The target is formylmethionine deformylase from Coriobacteriales, possibly a single domain of it.

Target sequence: MVCDLVKDRAELTKAAQPATAEDSAVAQDVEDTLASLDDASCLAANQIGYPKAIGAYRDNRGRIHVLFNPAITSKMQPFKTQEGCLTKDEPSRVTRYRRIRVSYDALEAGKLVHHEKAFGDWYAEMVQHIVDHIAGAYV

Starting nanobody, numbered sequentially along the chain: QVQLQESGGGLVEAGGSLRLSCLGSGLVSLLRWMGWFRQAPGKEREFVASILLSDGWTNYADSVKGRFTISRDNAKNTVYLQMSSLKPEDTAVYYCAGFGVGMKPVWGQGTQVTVSS

This is the structural model for those sequences.
Amino acid sequence: MVCDLVKDRAELTKAAQPATAEDSAVAQDVEDTLASLDDASCLAANQIGYPKAIGAYRDNRGRIHVLFNPAITSKMQPFKTQEGCLTKDEPSRVTRYRRIRVSYDALEAGKLVHHEKAFGDWYAEMVQHIVDHIAGAYV
Amino acid sequence: QVQLQESGGGLVEAGGSLRLSCLGSGLVSLLRWMGWFRQAPGKEREFVASILLSDGWTNYADSVKGRFTISRDNAKNTVYLQMSSLKPEDTAVYYCAGFGVGMKPVWGQGTQVTVSS
């Protein structure tokens, strides 16, 4: 289901709770909402009112990938940038890393399957933005 | 909206060189990364090169390292791919792509590169 975006800073800055396979409806709402947006490349569940550790990003082919419980396990090569986000009027000045490794779960056949994957360049920036939202950073 | 327009494709003999250009227009301030991808007939689109627009940091696919160079001219909203030592296996449609957190990925229409042996 496509959901409305949350703009309340107090709501956006609360850290999310860990997600389980029982949060599949939340994951679907994140996916459907991101798919409906023309001006976003990624979305976290708290941006649609669910304080769960779920986020999604759009790949270069337009496919949406949903991450449960993503955590950055290593990071290299920092750079400074500004990022826009639909739930904040001003751009955020952030430090990002060009290369990261991420531990996360994906929902497969009704259960969470653990993955660890390296992300580079653009995908690294998107996943770091998602992890910030999950941690309650105001970005 | 951001639009991307490739140019510079064509027919070239093996061992030759080409320079591709990608002009960004519209809300170009949203672009953070730009890159080149290519697709040969019957194959999946593959990554070729990327550049971070803020500081010029680059990344290349192994198959093109040492032969291709990506560069940018931010004043012209243009990214280039200098291709050297071209091989028949470099024959493909080359696509420019742009990325930023506040936007969907955007694609150009593609430009054909054909390398004859």

Every structure and outcome here is a computed prediction, not a laboratory measurement.

## Round 1

Does changing the binder's leucine 52 to tyrosine, valine 101 to lysine and proline 105 to arginine compromise recognition of the target?

Yes, predicted recognition is severely compromised, and no reliable pose emerges. In the starting design, Val101 in CDR3 hydrogen-bonds through its backbone to target Ser41 and packs against target Glu83, Trp122, Glu125 and His129. A long, charged lysine may fit poorly there, though the other substitutions could contribute.

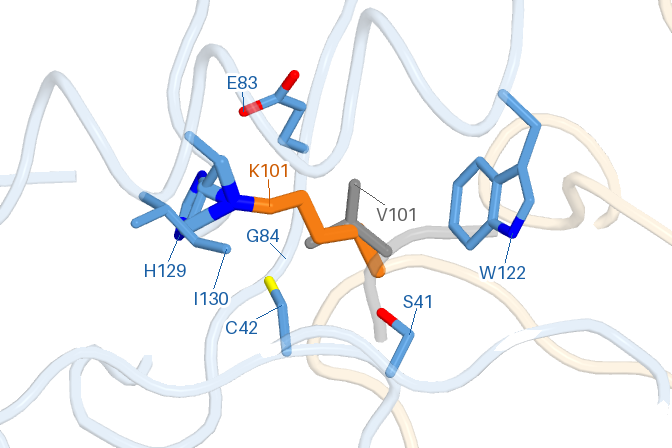
Valine 101 to lysine, with the old side chain gray, the new one orange, and target residues including Ser41, Trp122 and His129 blue. Dashes in these pictures mark polar contacts in a single prediction; only those that persist from model to model count as bonds in the text.

## Round 2

Is leucine 52 to phenylalanine with glycine 100 to arginine predicted to be affinity-enhancing, affinity-reducing or neutral?

Strongly affinity-reducing, by prediction, with no dependable placement. In the baseline, Leu52 in CDR2 rests on target Phe79, and the Gly100 backbone bonds to target Ser41. Either larger side chain might crowd its site.

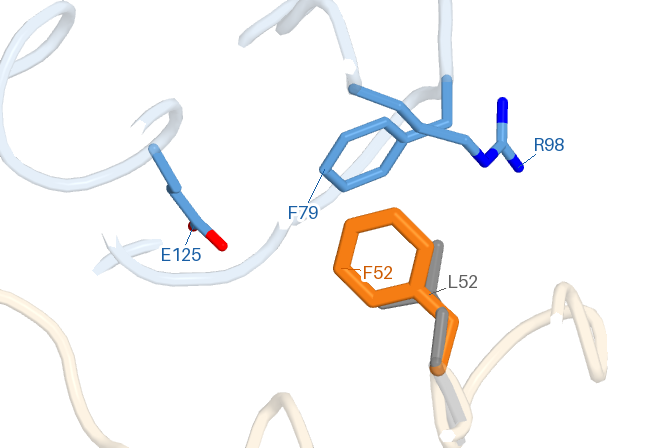
Leucine 52 to phenylalanine, overlaid on the earlier pose near target Phe79 and Arg98.

## Round 3

What do aspartate 55 to leucine and lysine 104 to histidine do to the interaction?

They loosen the modelled interaction greatly, leaving the pose uncertain. The baseline has salt bridges from Asp55 to target Arg98 and from Lys104 to target Asp38. Leucine is uncharged and histidine usually is, so losing both bridges together may be the cost.

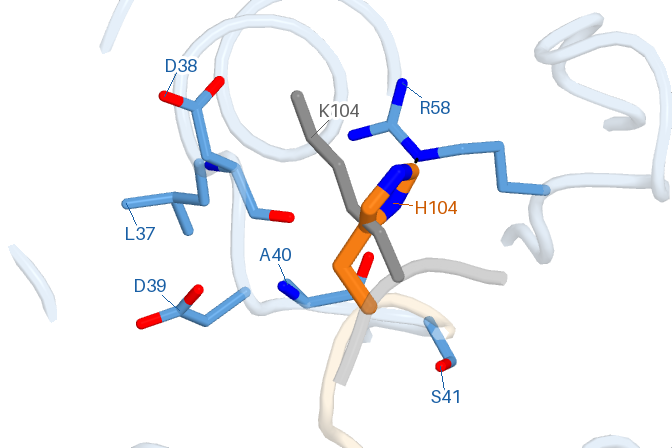
Lysine 104 to histidine near target Asp38 and Arg58.

## Round 4

Which is predicted to bind more strongly, the baseline or a variant with arginine 32 to leucine, phenylalanine 99 to leucine and glycine 102 to tryptophan?

Neither; they look equivalent in prediction, although the pose changes. In CDR1, Leu32 trades a hydrogen bond to the target Gln82 backbone for packing on target Gln82, Glu83 and Pro91. Leu99 keeps target Trp122 but loses target Asn60, while Trp102 reaches target Asp39 and Leu86. Gains and losses may cancel, and the starting design remains the baseline.

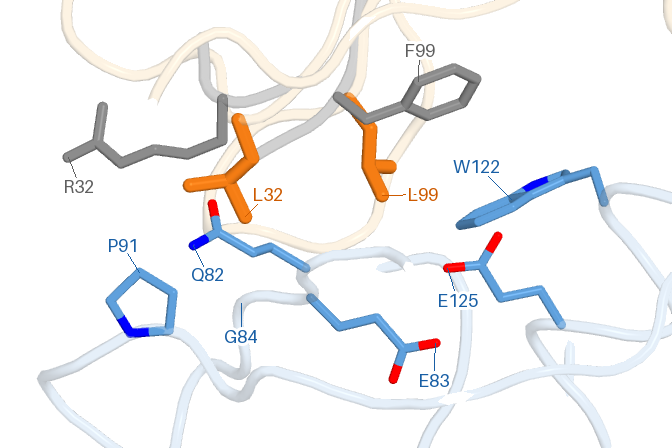
Arginine 32 to leucine and phenylalanine 99 to leucine near target Gln82, Pro91 and Trp122, with the old binder overlaid on the new pose.

## Round 5

Do arginine 32 to lysine, serine 50 to glycine and glycine 100 to leucine compromise recognition?

Yes, badly, according to the prediction, which finds no convincing pose. Glycine lacks the hydroxyl that Ser50 offers target Asp121, and leucine adds bulk where the Gly100 backbone meets target Ser41. The individual effects cannot be separated.

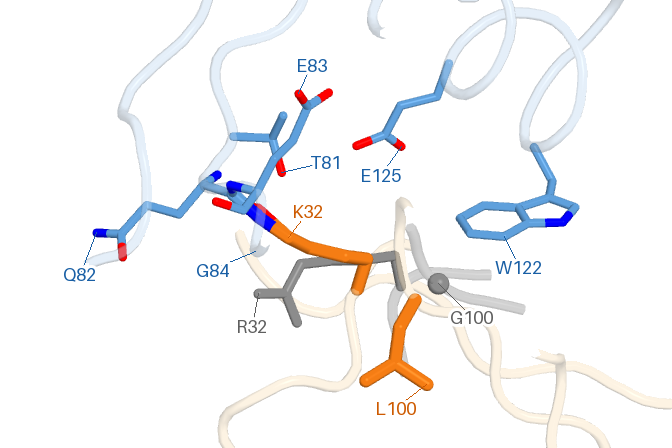
Arginine 32 to lysine and glycine 100 to leucine near target Gln82, Trp122 and Glu125.

## Round 6

How would you classify the effect on predicted affinity of glycine 100 to threonine, glycine 102 to asparagine, methionine 103 to phenylalanine and proline 105 to isoleucine?

Affinity-enhancing, as computed, and all four enter the baseline. Met103 only grazed the target, whereas Phe103 packs against target Cys42, Glu83, Glu125, Met126 and His129 and takes over the backbone bonds to target Ser41 from Val101. Val101 now bonds to the backbone of target Gly84, which Asn102 also touches. Thr100 and Ile105 make little contact. The aromatic ring plausibly fills this pocket well, but it is not tested alone.

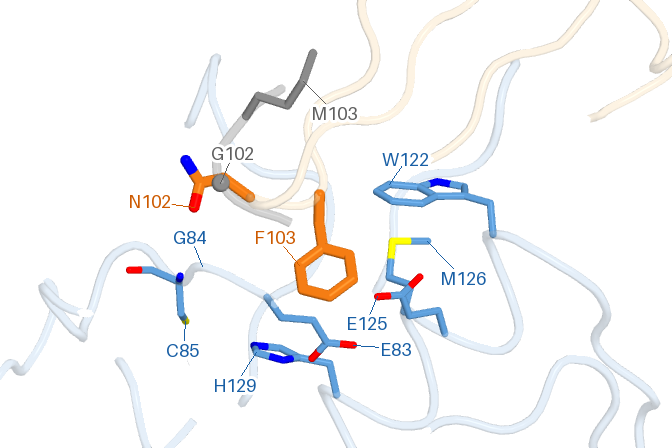
Methionine 103 to phenylalanine and glycine 102 to asparagine near target Gly84, Met126 and His129, with the old binder overlaid on the new pose.

## Round 7

What happens to the interaction with serine 50 to phenylalanine, asparagine 59 to alanine and phenylalanine 103 to serine?

It is predicted to loosen sharply, with no trustworthy pose. Binder positions 50 and 59 both lose the polar groups that bond to target Asp121, and serine is probably too small for the pocket Phe103 occupies.

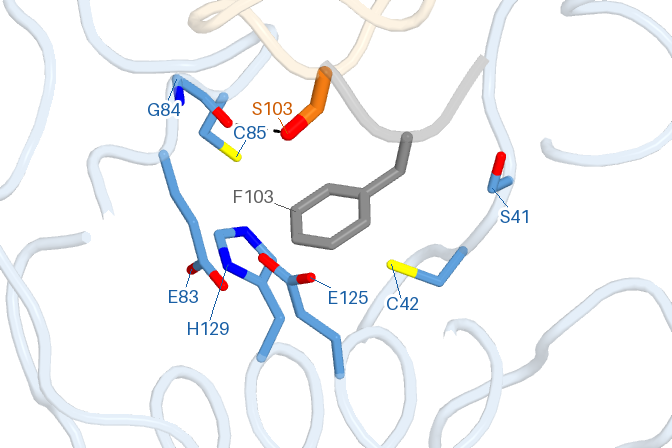
Phenylalanine 103 to serine near target Cys42, Glu125 and His129.

## Round 8

Is the baseline or a variant with aspartate 55 to threonine and phenylalanine 99 to threonine expected to bind more strongly?

The baseline is predicted to be stronger. Thr55 gives up the salt bridge to target Arg98, and Ser50 loses its bond to target Asp121. Thr99 still touches target Trp122, but offers less nonpolar surface than a ring, which may matter. A new bridge from Arg32 to target Glu125 apparently does not compensate.

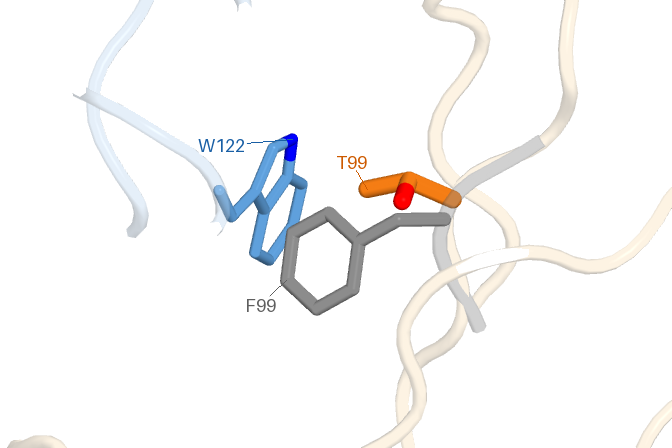
Phenylalanine 99 to threonine beside target Trp122.

## Round 9

Is recognition compromised by tryptophan 57 to threonine, asparagine 59 to glycine, phenylalanine 99 to valine and phenylalanine 103 to tyrosine?

Yes, modelled recognition falls steeply, and the binder cannot be placed reliably. Three side chains shrink: Trp57 from against target Gln77 and Arg98, Asn59 from target Asp121, and Phe99 from target Trp122. Any cost of the added hydroxyl at 103 is hidden among these changes.

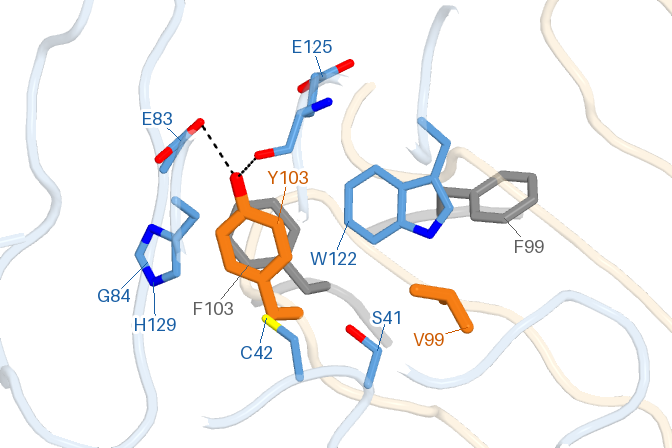
Phenylalanine 103 to tyrosine and phenylalanine 99 to valine near target Cys42, Trp122 and His129.

## Round 10

Do tryptophan 33 to proline, aspartate 55 to glutamate, phenylalanine 103 to isoleucine and lysine 104 to proline enhance computed affinity, reduce it or leave it unchanged?

They greatly reduce predicted affinity, and no pose is credible. Baseline Trp33 packs on target Phe79, Asp121 and Trp122 and hydrogen-bonds to target Glu125. Proline can reproduce little of that, position 103 also loses its ring, and a proline at 104 may distort CDR3.

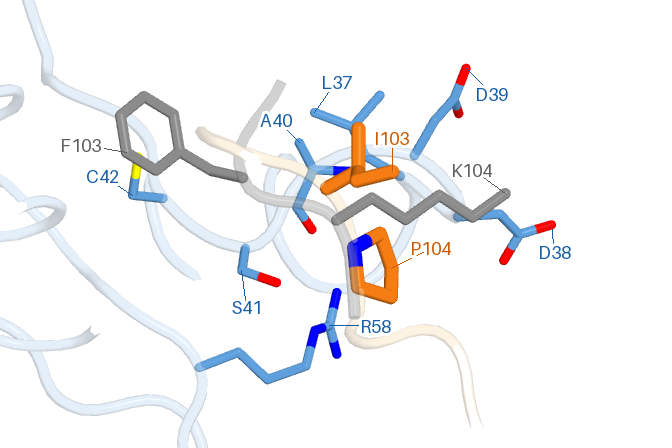
Phenylalanine 103 to isoleucine and lysine 104 to proline, overlaid on the earlier pose near target Asp38, Ser41 and Cys42.

## Round 11

How do phenylalanine 99 to isoleucine and threonine 100 to phenylalanine affect the interaction?

They loosen it considerably in the model. Ile99 still meets target Trp122, and Phe100, like the threonine, finds no steady partner. However, Phe103 loses its backbone-to-backbone bond with target Ser41, and Val101 leaves target Glu83, suggesting that the loop is disturbed indirectly.

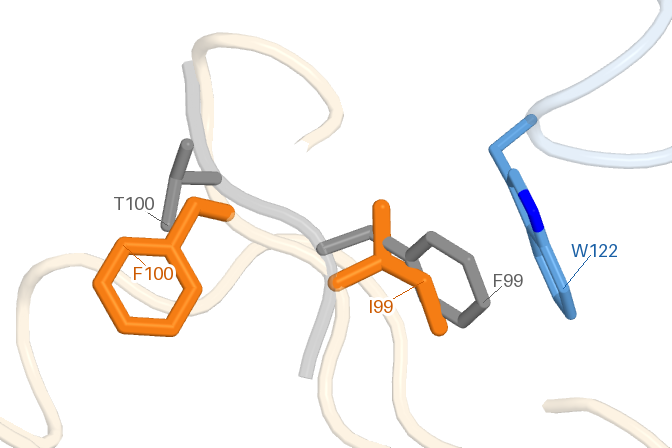
Phenylalanine 99 to isoleucine and threonine 100 to phenylalanine near target Trp122.

## Round 12

How does a variant with arginine 32 to leucine, tryptophan 33 to leucine, asparagine 59 to arginine and lysine 104 to serine rank against the baseline?

The baseline is predicted to bind far more strongly; the variant has no dependable pose. Arg32 and Lys104 only brush the target in the baseline, so likelier causes are losing the Trp33 ring and putting a long arginine where Asn59 fits against target Asp121.

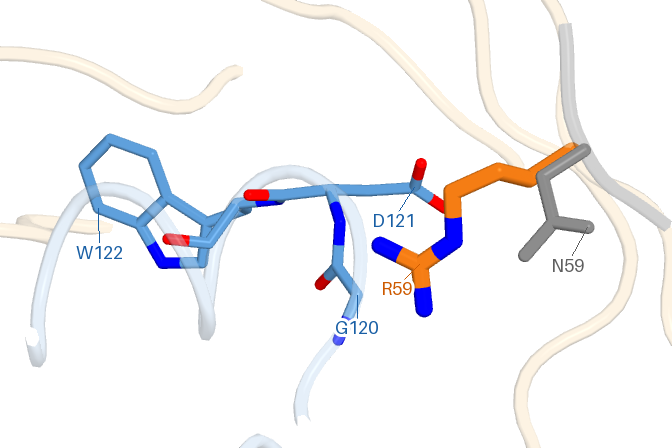
Asparagine 59 to arginine, overlaid on the earlier pose near target Asp121 and Trp122.

## Round 13

Do arginine 32 to asparagine and tryptophan 33 to tyrosine compromise recognition?

No, predicted recognition improves, and both join the baseline. Asn32 hydrogen-bonds to target Glu125, where the arginine made only glancing contacts with target Thr81 and Gln82. Tyr33 loses target Phe79 but keeps the packing on target Asp121 and Trp122 and the bond to Glu125. That carboxylate thus has two donors, a possible source of the gain.

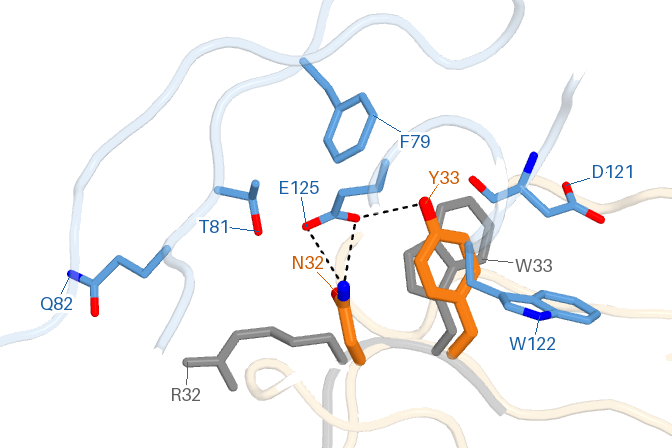
Tryptophan 33 to tyrosine and arginine 32 to asparagine near target Phe79, Trp122 and Glu125.

## Round 14

Is the combination of serine 29 to glutamate, tyrosine 33 to tryptophan and aspartate 55 to leucine expected to be affinity-enhancing, affinity-reducing or neutral?

Affinity-enhancing in the prediction, so it becomes the baseline. Glu29 has no steady contact, and Trp33 keeps the tyrosine's partners. Leu55 forfeits the bridge to target Arg98 and merely grazes target Phe79, and Ser50 loses its bond to target Asp121. Meanwhile, Trp57 gains packing on Phe79 and the Thr58 backbone bonds to Arg98. CDR2 may sit better this way. Leucine 55 also appears in round 3, so its effect seems to depend on context.

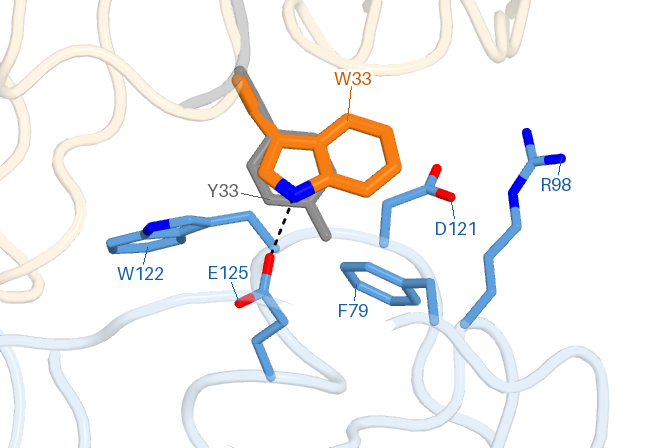
Tyrosine 33 to tryptophan near target Asp121, Trp122 and Glu125.

## Round 15

What do leucine 52 to phenylalanine, asparagine 102 to proline and phenylalanine 103 to asparagine do to the interaction?

They loosen the computed interaction markedly. Phe52 keeps target Phe79, and Pro102 gains backbone bonds to target Ser41. Asn103 retains a bond to Ser41 but loses all the ring's packing, which suggests that backbone bonds cannot replace a well-filled pocket.

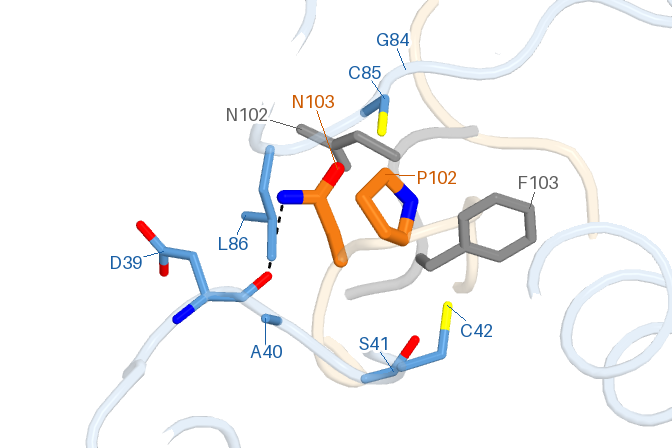
Phenylalanine 103 to asparagine and asparagine 102 to proline near target Ser41, Cys42 and Gly84.

## Round 16

Which is predicted to bind more strongly, the baseline or a variant with tryptophan 57 to phenylalanine, phenylalanine 99 to tryptophan, asparagine 102 to tyrosine and phenylalanine 103 to leucine?

The baseline, by a wide predicted margin. Phe57 keeps target Arg98 but loses target Phe79, and Leu103 packs only on target Glu125 and His129. Trp99 and Tyr102 gain no partners despite their size. Hydrophobicity alone seems insufficient at 57 and 103.

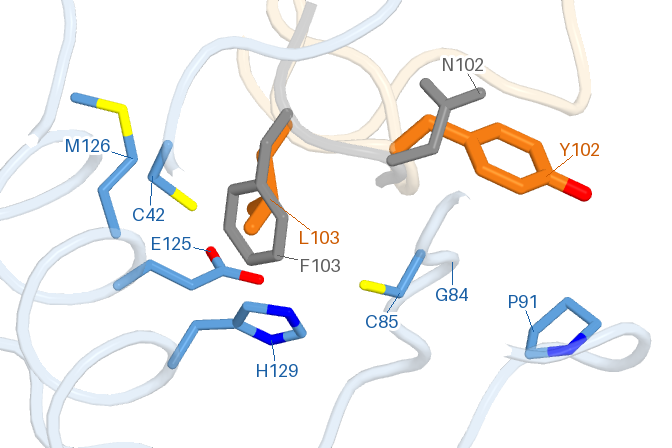
Phenylalanine 103 to leucine and asparagine 102 to tyrosine near target Gly84, Glu125 and His129.

## Round 17

Do leucine 52 to proline, tryptophan 57 to glycine, phenylalanine 99 to methionine and lysine 104 to proline compromise recognition?

Yes, predicted recognition is heavily compromised, with no reliable pose. Leu52 and Trp57 both cover target Phe79 in the baseline, so replacing them probably leaves it exposed. The two prolines may also strain their loops.

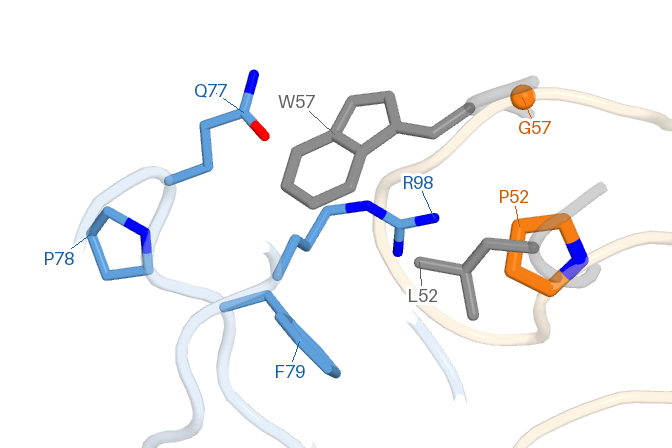
Tryptophan 57 to glycine and leucine 52 to proline near target Phe79 and Arg98.

## What the predictions favor

The best design comes from round 14 and includes the substitutions of rounds 6 and 13, with position 33 back to tryptophan. Its modelled interface is confident, and it is predicted to bind far better than the start.

Final sequence: QVQLQESGGGLVEAGGSLRLSCLGSGLVELLNWMGWFRQAPGKEREFVASILLSLGWTNYADSVKGRFTISRDNAKNTVYLQMSSLKPEDTAVYYCAGFTVNFKIVWGQGTQVTVSS

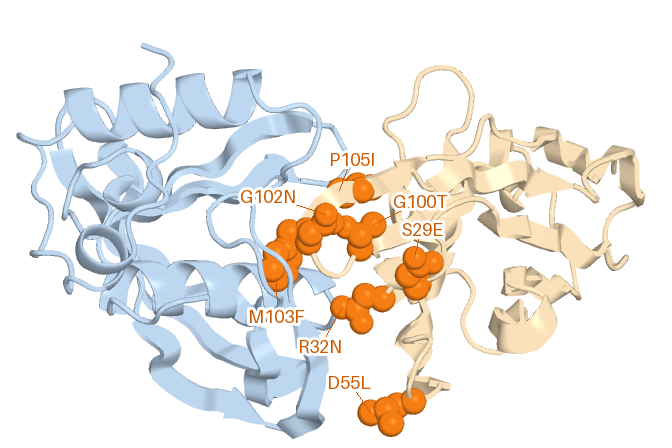
The final complex, with the target pale blue, the binder pale orange and side chains differing from the start as orange spheres.

The predictions favor phenylalanine at binder position 103, packed among target Cys42, Glu83, Trp122, Glu125, Met126 and His129, with CDR3 backbone bonds to target Ser41 and Gly84. Target Glu125 suits hydrogen-bond donors: asparagine at 32 and tryptophan or tyrosine at 33. The binder's Phe99 and Ile105 pack on target Trp122, Asn59 bonds to target Asp121, and Leu52 and Trp57 cover target Phe79. In the framework, Phe37 and Trp107 rest on target Asn60, and Glu44 pairs with target Arg61. The salt bridge from position 55 appears dispensable in the final context.

The predictions disfavor replacing Phe103 or Asn59, removing the ring at 33, shrinking Trp57, and placing anything bulky at 100. Since every round combines substitutions, these preferences remain inferences.